Mutations in a nanobody designed against PTRHD1

The target was the putative peptidyl-tRNA hydrolase PTRHD1.

Target sequence: MHRGVGPAFRVVRKMAASGAEPQVLVQYLVLRKDLSQAPFSWPAGALVAQACHAATAALHTHRDHPHTAAYLQELGRMRKVVLEAPDETTLKELAETLQQKNIDHMLWLEQPENIATCIALRPYPKEEVGQYLKKFRLFK

Starting nanobody, numbered sequentially rather than by an antibody scheme: EVQLVESGGGVVQPGGSLRLSCVASRIDYKLYIIAWYRQTPGNQRDWLATIYSKIGPGYADSVKGRFTVSRDNAKNTVYLQMNSLRPEDTALYYCRDLTDDYWGQGTLVTVSS

A model of the two together, with the target as the first chain:
Amino acid sequence: MHRGVGPAFRVVRKMAASGAEPQVLVQYLVLRKDLSQAPFSWPAGALVAQACHAATAALHTHRDHPHTAAYLQELGRMRKVVLEAPDETTLKELAETLQQKNIDHMLWLEQPENIATCIALRPYPKEEVGQYLKKFRLFK
Amino acid sequence: EVQLVESGGGVVQPGGSLRLSCVASRIDYKLYIIAWYRQTPGNQRDWLATIYSKIGPGYADSVKGRFTVSRDNAKNTVYLQMNSLRPEDTALYYCRDLTDDYWGQGTLVTVSS
């Protein structure tokens, strides 16, 4: 009971297939896990302060970037992801990689000790920076 | 180029006290984050305590309440006050700079009758 089908024209309605992901802006941070462990044994508040310093510095330094402006336009919808690095060497190696790839970031140097504690990127779409961050797991 | 120097070790009876000192070989090298360790023959160095510039010190469970770490910034010196000493506290005691990972040569503490 099939009728023949003339030339079929299939319209792909790409507006809906703009299931193109909404561009979600995330501020990524990488915080040293070893600071919470012996021999450093920093309390949680000190670690949180490091992340806050780095994040604030990154947002302020890059405040004129369109991604930062968009990220800050809806303050109740800001997204941050905090990843962990095992030590200062790993953190500094990441900072060097981000610099070489022109990824905007701040490496926080805690004074007076002058030790690196945290990296914060400015807000980015996940896909733009994920390749540089994929080896780091969530800070627990 | 920088060496840490511990001092204040010696022989003491059980229940006694000693205060160890840690200084840098260069007077211009500031001691910001200093950890104390001890080592008995044939064993790894054990972490005891760490003192920082801005936050309170941390202690290993084995020495909490008996050992106190402190600093005198004017003298650029870090101290380990050891009270209620026990024979098992007999060890070589080291300070370590966590900023640049320098160690001292150690000072011997012997707790015996």
């Amino acid at each position: 009971m099939h009728r023949g089908v003339g030339p079929a024209f299939r319209v792909v309605r790409k507006m809906a297939a703009s299931g193109a992901e909404p561009q979600v802006l995330v501020q990524y941070l990488v915080l040293r896990k070893d600071l919470s462990q012996a021999p450093f044994s920093w309390p949680a508040g000190a670690l949180v302060a490091q992340a806050c310093h780095a994040a604030t510095a990154a947002l302020h330094t890059h405040r004129d970037h369109p991604h930062t402006a968009a990220y800050l336009q809806e303050l109740g919808r800001m997204r941050k992801v905090v990843l962990e690095a095992p030590d200062e060497t790993t953190l500094k190696e990441l900072a060097e990689t981000l610099q070489q790839k022109n990824i905007d970031h701040m490496l926080w140097l805690e004074q007076p000790e002058n030790i690196a504690t945290c990296i914060a990127l400015r807000p980015y779409p996940k896909e733009e920076v994920g390749q540089y961050l994929k080896k780091f797991r969530l800070f627990k | 180029e920088v060496q840490l120097v511990e001092s204040g070790g010696g022989v003491v009876q059980p229940g006694g006290s000693l205060r160890l000192s840690c200084v840098a070989s260069r007077i211009d090298y500031k001691l910001y984050i200093i950890a104390w360790y001890r080592q008995t023959p044939g064993n790894q160095r054990d972490w005891l305590a760490t003192i920082y510039s801005k936050i309170g010190p941390g202690y290993a469970d084995s020495v909490k309440g008996r050992f106190t770490v402190s600093r005198d910034n004017a003298k650029n010196t870090v101290y380990l006050q050891m009270n209620s000493l026990r024979p098992e506290d007999t060890a070589l005691y080291y300070c370590r700079d966590l900023t640049d990972d320098y160690w001292g040569q150690g000072t011997l503490v012997t707790v015996s009758s």

All structures and binding effects were computed, not measured, and may be mistaken.

1. L98Q, in the binder's CDR3, had a strongly negative predicted effect. Leucine had rested against target P39 and F40, whereas the glutamine variant could not be placed reliably on the target. A polar amide is probably a poor partner for these nonpolar rings. The starting design was retained.

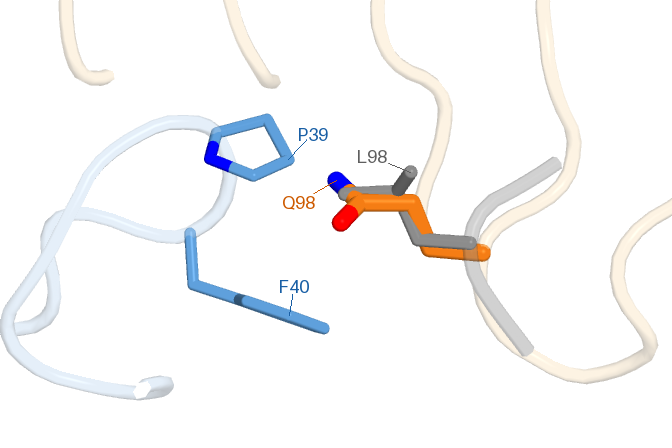
Close-up of L98Q, with the old side chain in gray, the new one in orange and target P39 and F40 in blue. Here and below, any dashes link polar atoms that lie close in one sampled model; the description keeps to bonds found in a majority of the models.

2. For T50I+Y52S, in CDR2, the predicted effect was neutral. Binder T50 had hydrogen-bonded to the backbone of target P39, and isoleucine instead packed against P39 and F40. Binder Y52 had bonded to the target's F40 backbone and lain against F40 and W42, while serine made no stable contact. Elsewhere, binder I33 and T99 gained packing with target F40 and I115, respectively, but binder S53 and K54 lost theirs with P112, as did I55 with A46. Gains and losses may have cancelled, and neither mutation was kept.

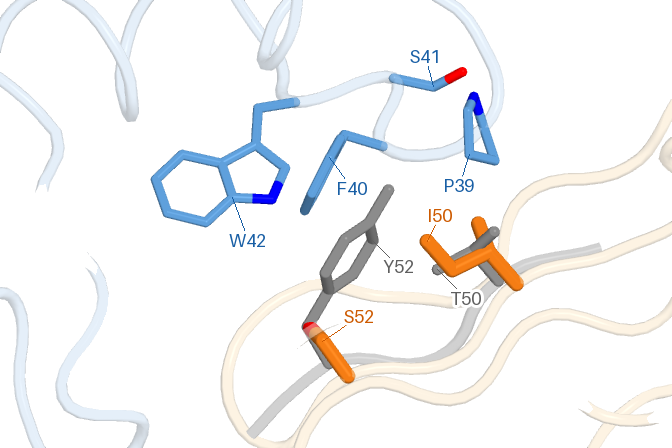
T50I+Y52S beside target P39, F40, S41 and W42.

3. Y32W, in CDR1, left predicted binding about the same. Tryptophan lay against target P112 and E113, just as tyrosine had. Either aromatic ring appeared able to cover this patch, and the larger one found no additional partner. Y32 stayed.

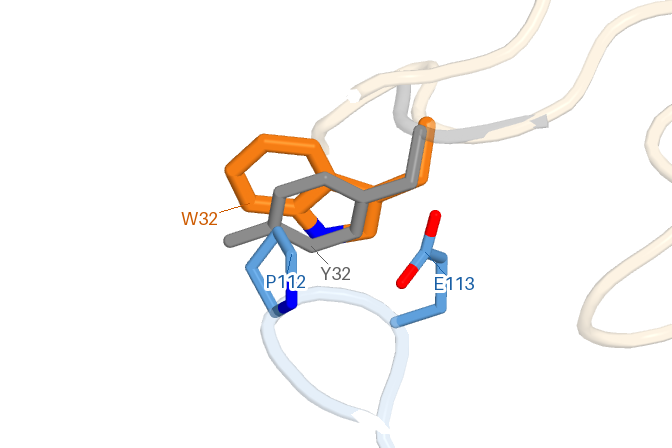
Y32W with target P112 and E113.

4. The predicted effect of I33T, also in CDR1, was negative. Isoleucine had packed against target E113, and with threonine the binding arrangement became uncertain. Threonine is similarly branched but smaller and more polar, so lost nonpolar surface is a plausible cause. The mutation was dropped.

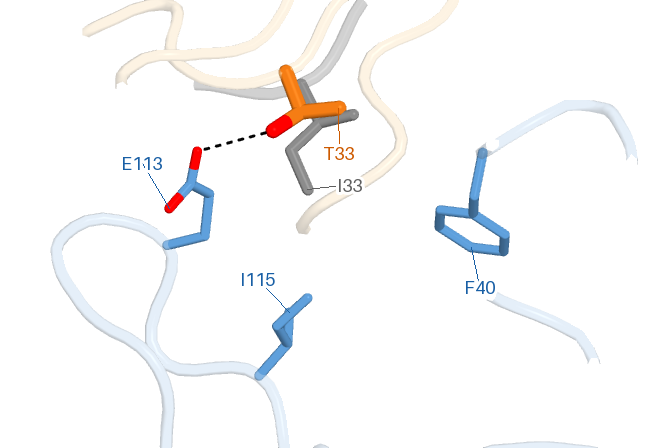
I33T near target F40, E113 and I115.

5. K54R, in CDR2, was neutral in the prediction. Like lysine, arginine formed a salt bridge with target E110, hydrogen-bonded to the Q111 backbone and leaned on P112. A long, positively charged side chain of either kind seemed to suit the site, and lysine was retained.

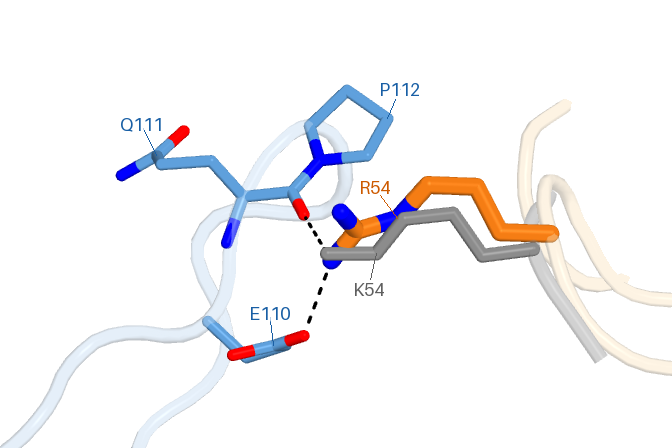
K54R with target E110, Q111 and P112.

6. T50Y produced a large negative predicted effect. Threonine had hydrogen-bonded to the backbone of target P39, but no dependable model of the complex emerged with tyrosine. The bulky ring may not have fitted so close to the target loop. The starting sequence remained the best design so far.

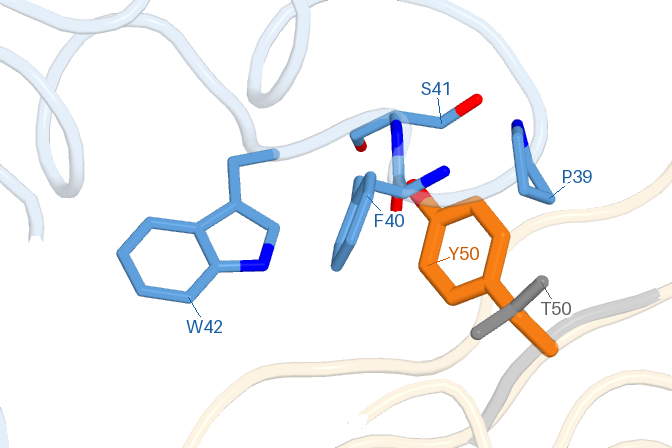
T50Y overlaid on the earlier design's pose, with target P39, F40, S41 and W42.

7. With G58A, in CDR2, the predicted effect was positive. Glycine had made no lasting contact with the target, and alanine only grazed target S41, while binder I55 lost its packing against target A46. These contacts hardly explain the gain. Alanine restricts backbone motion more than glycine and might have steadied this part of CDR2. G58A was carried forward.

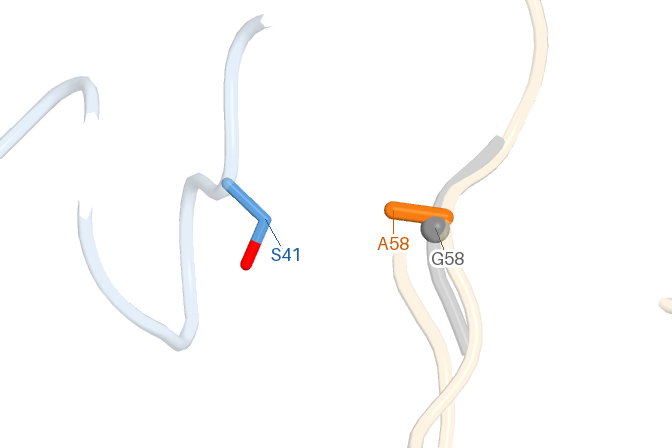
G58A next to target S41.

8. L98E, made on the G58A design, was strongly negative for predicted binding. Leucine's packing against target P39 and F40 gave way to a complex with no well-defined arrangement. Burying a carboxylate against nonpolar rings is costly, but uncharged glutamine had fared similarly, which suggests that the shared problem was the loss of a hydrophobic side chain. L98 was kept.

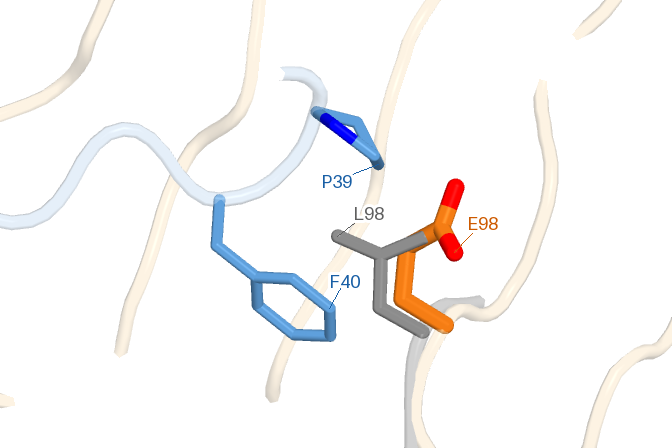
L98E with target P39 and F40.

9. Y52R had a positive predicted effect. Tyrosine had packed against target F40 and W42 and hydrogen-bonded to the F40 backbone. Arginine gave up the packing but bonded to the backbones of both F40 and S41. Its flexible chain ends in a group well suited to donating hydrogen bonds to backbone carbonyls, which may have outweighed the loss of the ring. G58A+Y52R became the best design so far.

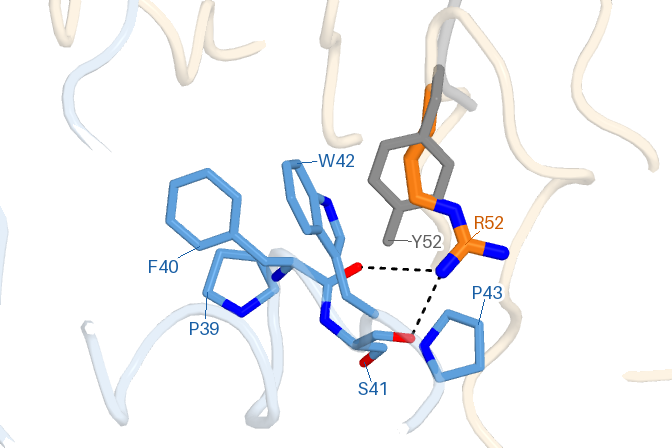
Y52R alongside target P39, F40, S41, W42 and P43.

10. Together, I33L+S53V gave a positive predicted effect. Binder L33 kept isoleucine's contact with target E113 and also reached F40. Binder V53 packed against target P112 and E113, as serine had, but lacked serine's hydrogen bond to E113. In CDR3, T99 gained a hydrogen bond to the backbone of target E113. A better nonpolar fit or the new bond could have contributed, although neither mutation was tested alone. Both were carried forward.

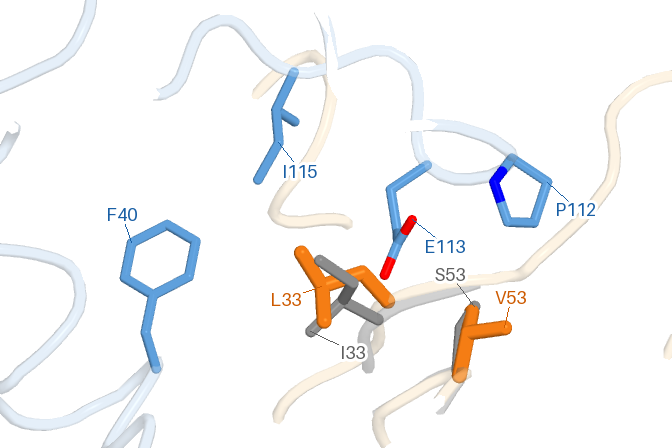
I33L+S53V with target F40, P112, E113 and I115.

11. Little changed in predicted binding with I55L, in CDR2. Both isomers lay against target W42 and P43, so this nonpolar surface seemed indifferent to where the side chain branched. I55 was retained.

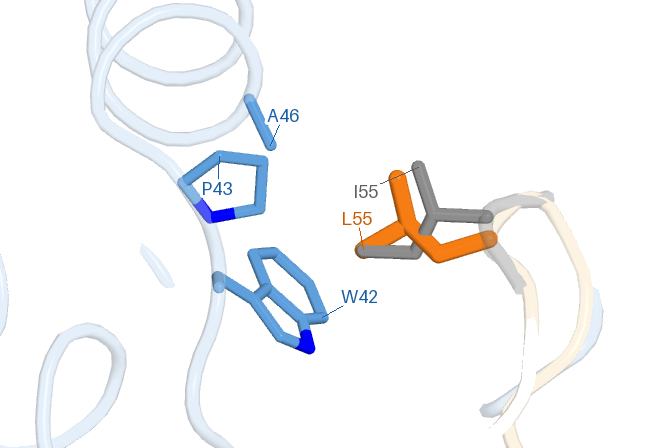
I55L near target W42, P43 and A46.

12. For T50H, the predicted effect was strongly negative. Histidine preserved the hydrogen bond to the target's P39 backbone, added a bond to the F40 backbone and packed against F40. However, binder framework residue W47 lost contact with target A38, and binder T99 lost its bond to the E113 backbone. Taken with T50Y, this suggests that a ring at position 50 disturbed the wider fit, even when it made extra contacts locally. Threonine stayed.

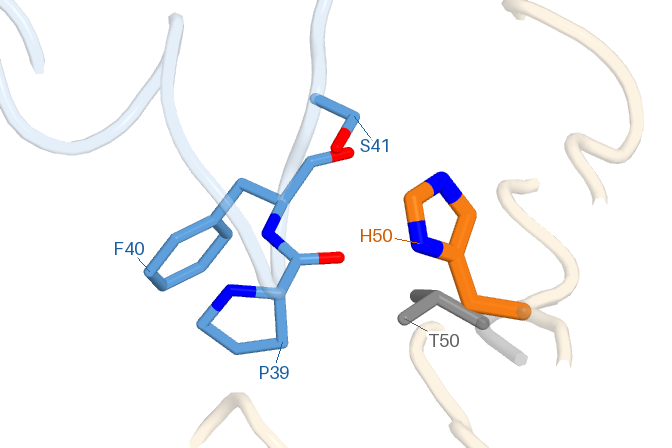
T50H with target P39, F40 and S41.

13. D100K, in CDR3, had a neutral predicted effect. Neither aspartate nor lysine engaged the target consistently, which probably explains why reversing the charge mattered little. The neighboring binder residue T99 lost its hydrogen bond to the target's E113 backbone without evident cost. The mutation was not adopted.

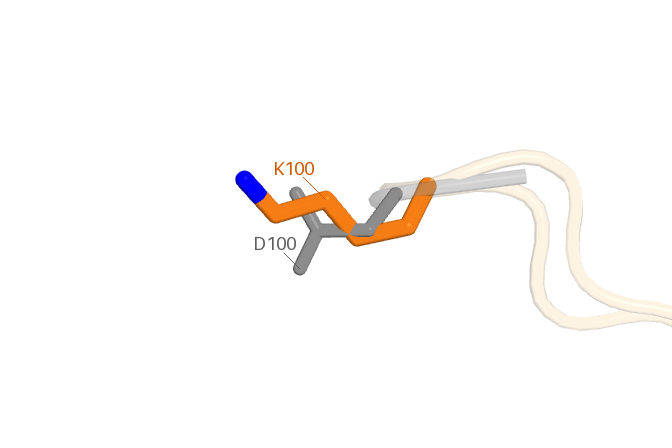
D100K, with no target residue close enough to be drawn.

14. The prediction for L33Y was negative. Tyrosine maintained leucine's packing against target F40 and E113, reached I115 and hydrogen-bonded to W42. Meanwhile, binder R52 and T99 lost their bonds to the backbones of target F40 and E113, respectively. The larger ring may have made its new contacts by displacing its neighbors. With I33T, this pointed to a preference for a medium-sized aliphatic residue, and L33 was kept.

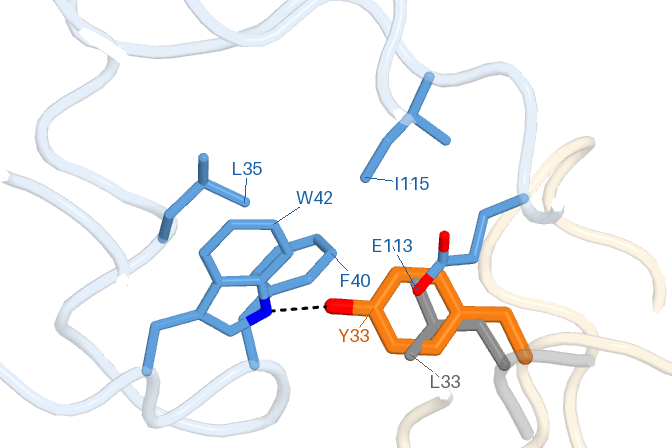
L33Y among target L35, F40, W42, E113 and I115.

15. T99I made no appreciable difference to predicted binding. Threonine had hydrogen-bonded to the backbone of target E113 and touched I115, while isoleucine, which has no hydroxyl, packed against both. The added packing may have offset the lost bond, or the bond may have contributed little, as D100K also suggested. T99 remained.

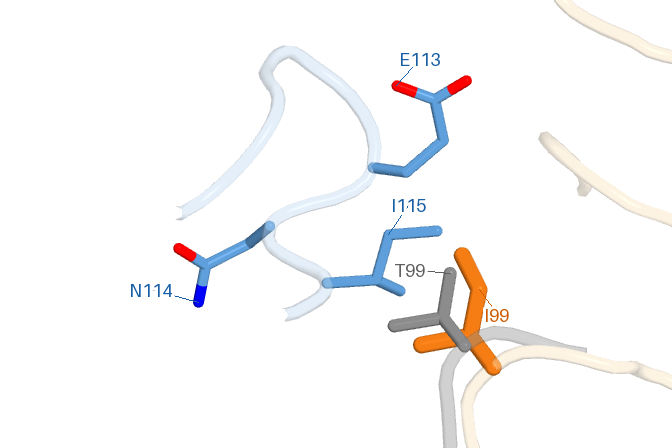
T99I with target E113, N114 and I115.

16. The predicted effect of I55F was neutral. Phenylalanine kept isoleucine's contacts with target W42 and P43 and extended to A46. The site apparently had room for a ring, but the extra reach brought no clear benefit, and the mutation was not taken up.

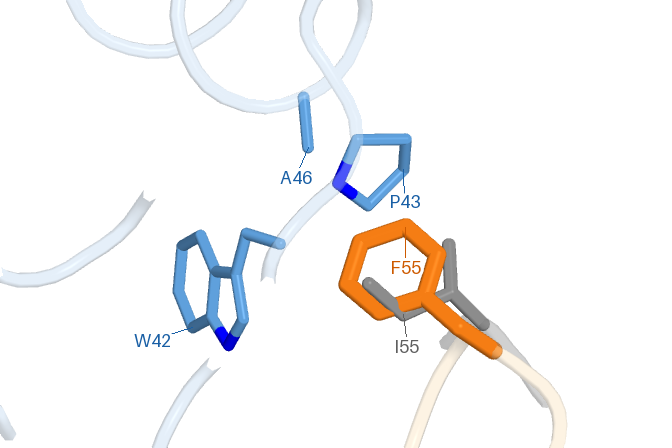
I55F beside target W42, P43 and A46.

The best design overall was I33L+Y52R+S53V+G58A. Relative to the starting nanobody, the combined predicted effect was strongly positive, and the interface was modelled with confidence.

Final sequence: EVQLVESGGGVVQPGGSLRLSCVASRIDYKLYLIAWYRQTPGNQRDWLATIRVKIGPAYADSVKGRFTVSRDNAKNTVYLQMNSLRPEDTALYYCRDLTDDYWGQGTLVTVSS

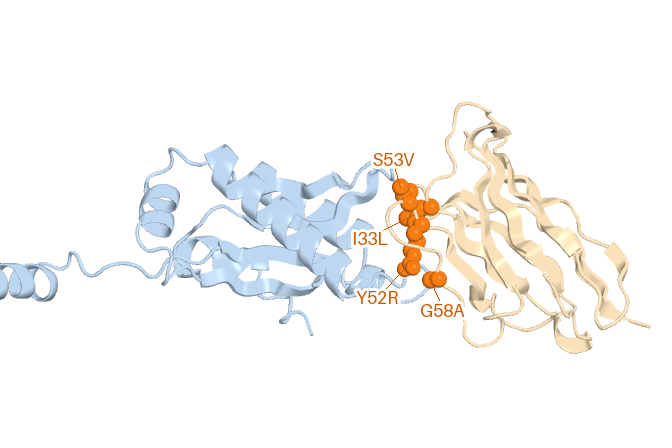
The whole final complex, with the target in pale blue, the binder in pale orange and the side chains of I33L+Y52R+S53V+G58A as orange spheres.

The predictions favored a binder that engaged two stretches of PTRHD1, A38 to P43 and E110 to I115. On the first, they favored hydrophobic L98 against target P39 and F40, compact T50 at the P39 backbone, and R52 donating hydrogen bonds to the F40 and S41 backbones. Binder position 55 accepted isoleucine, leucine or phenylalanine against target W42 and P43. The binder's framework also took part, with Y37 against P39 and W47 against A38 and P39, although neither was varied.

On the second stretch, the models accommodated lysine or arginine at binder position 54 opposite target E110, tyrosine or tryptophan at 32 against P112 and E113, and threonine or isoleucine at 99 beside I115. Binder L33 spanned the two stretches and was favored jointly with V53. Alanine was preferred to glycine at binder position 58 despite minimal contact.

The predictions argued against polar or acidic replacements for binder L98, rings at position 50, and either a small polar or a large aromatic residue at position 33. They also disfavored larger side chains at 50 and 33 that gained local contacts while others were lost elsewhere in the interface.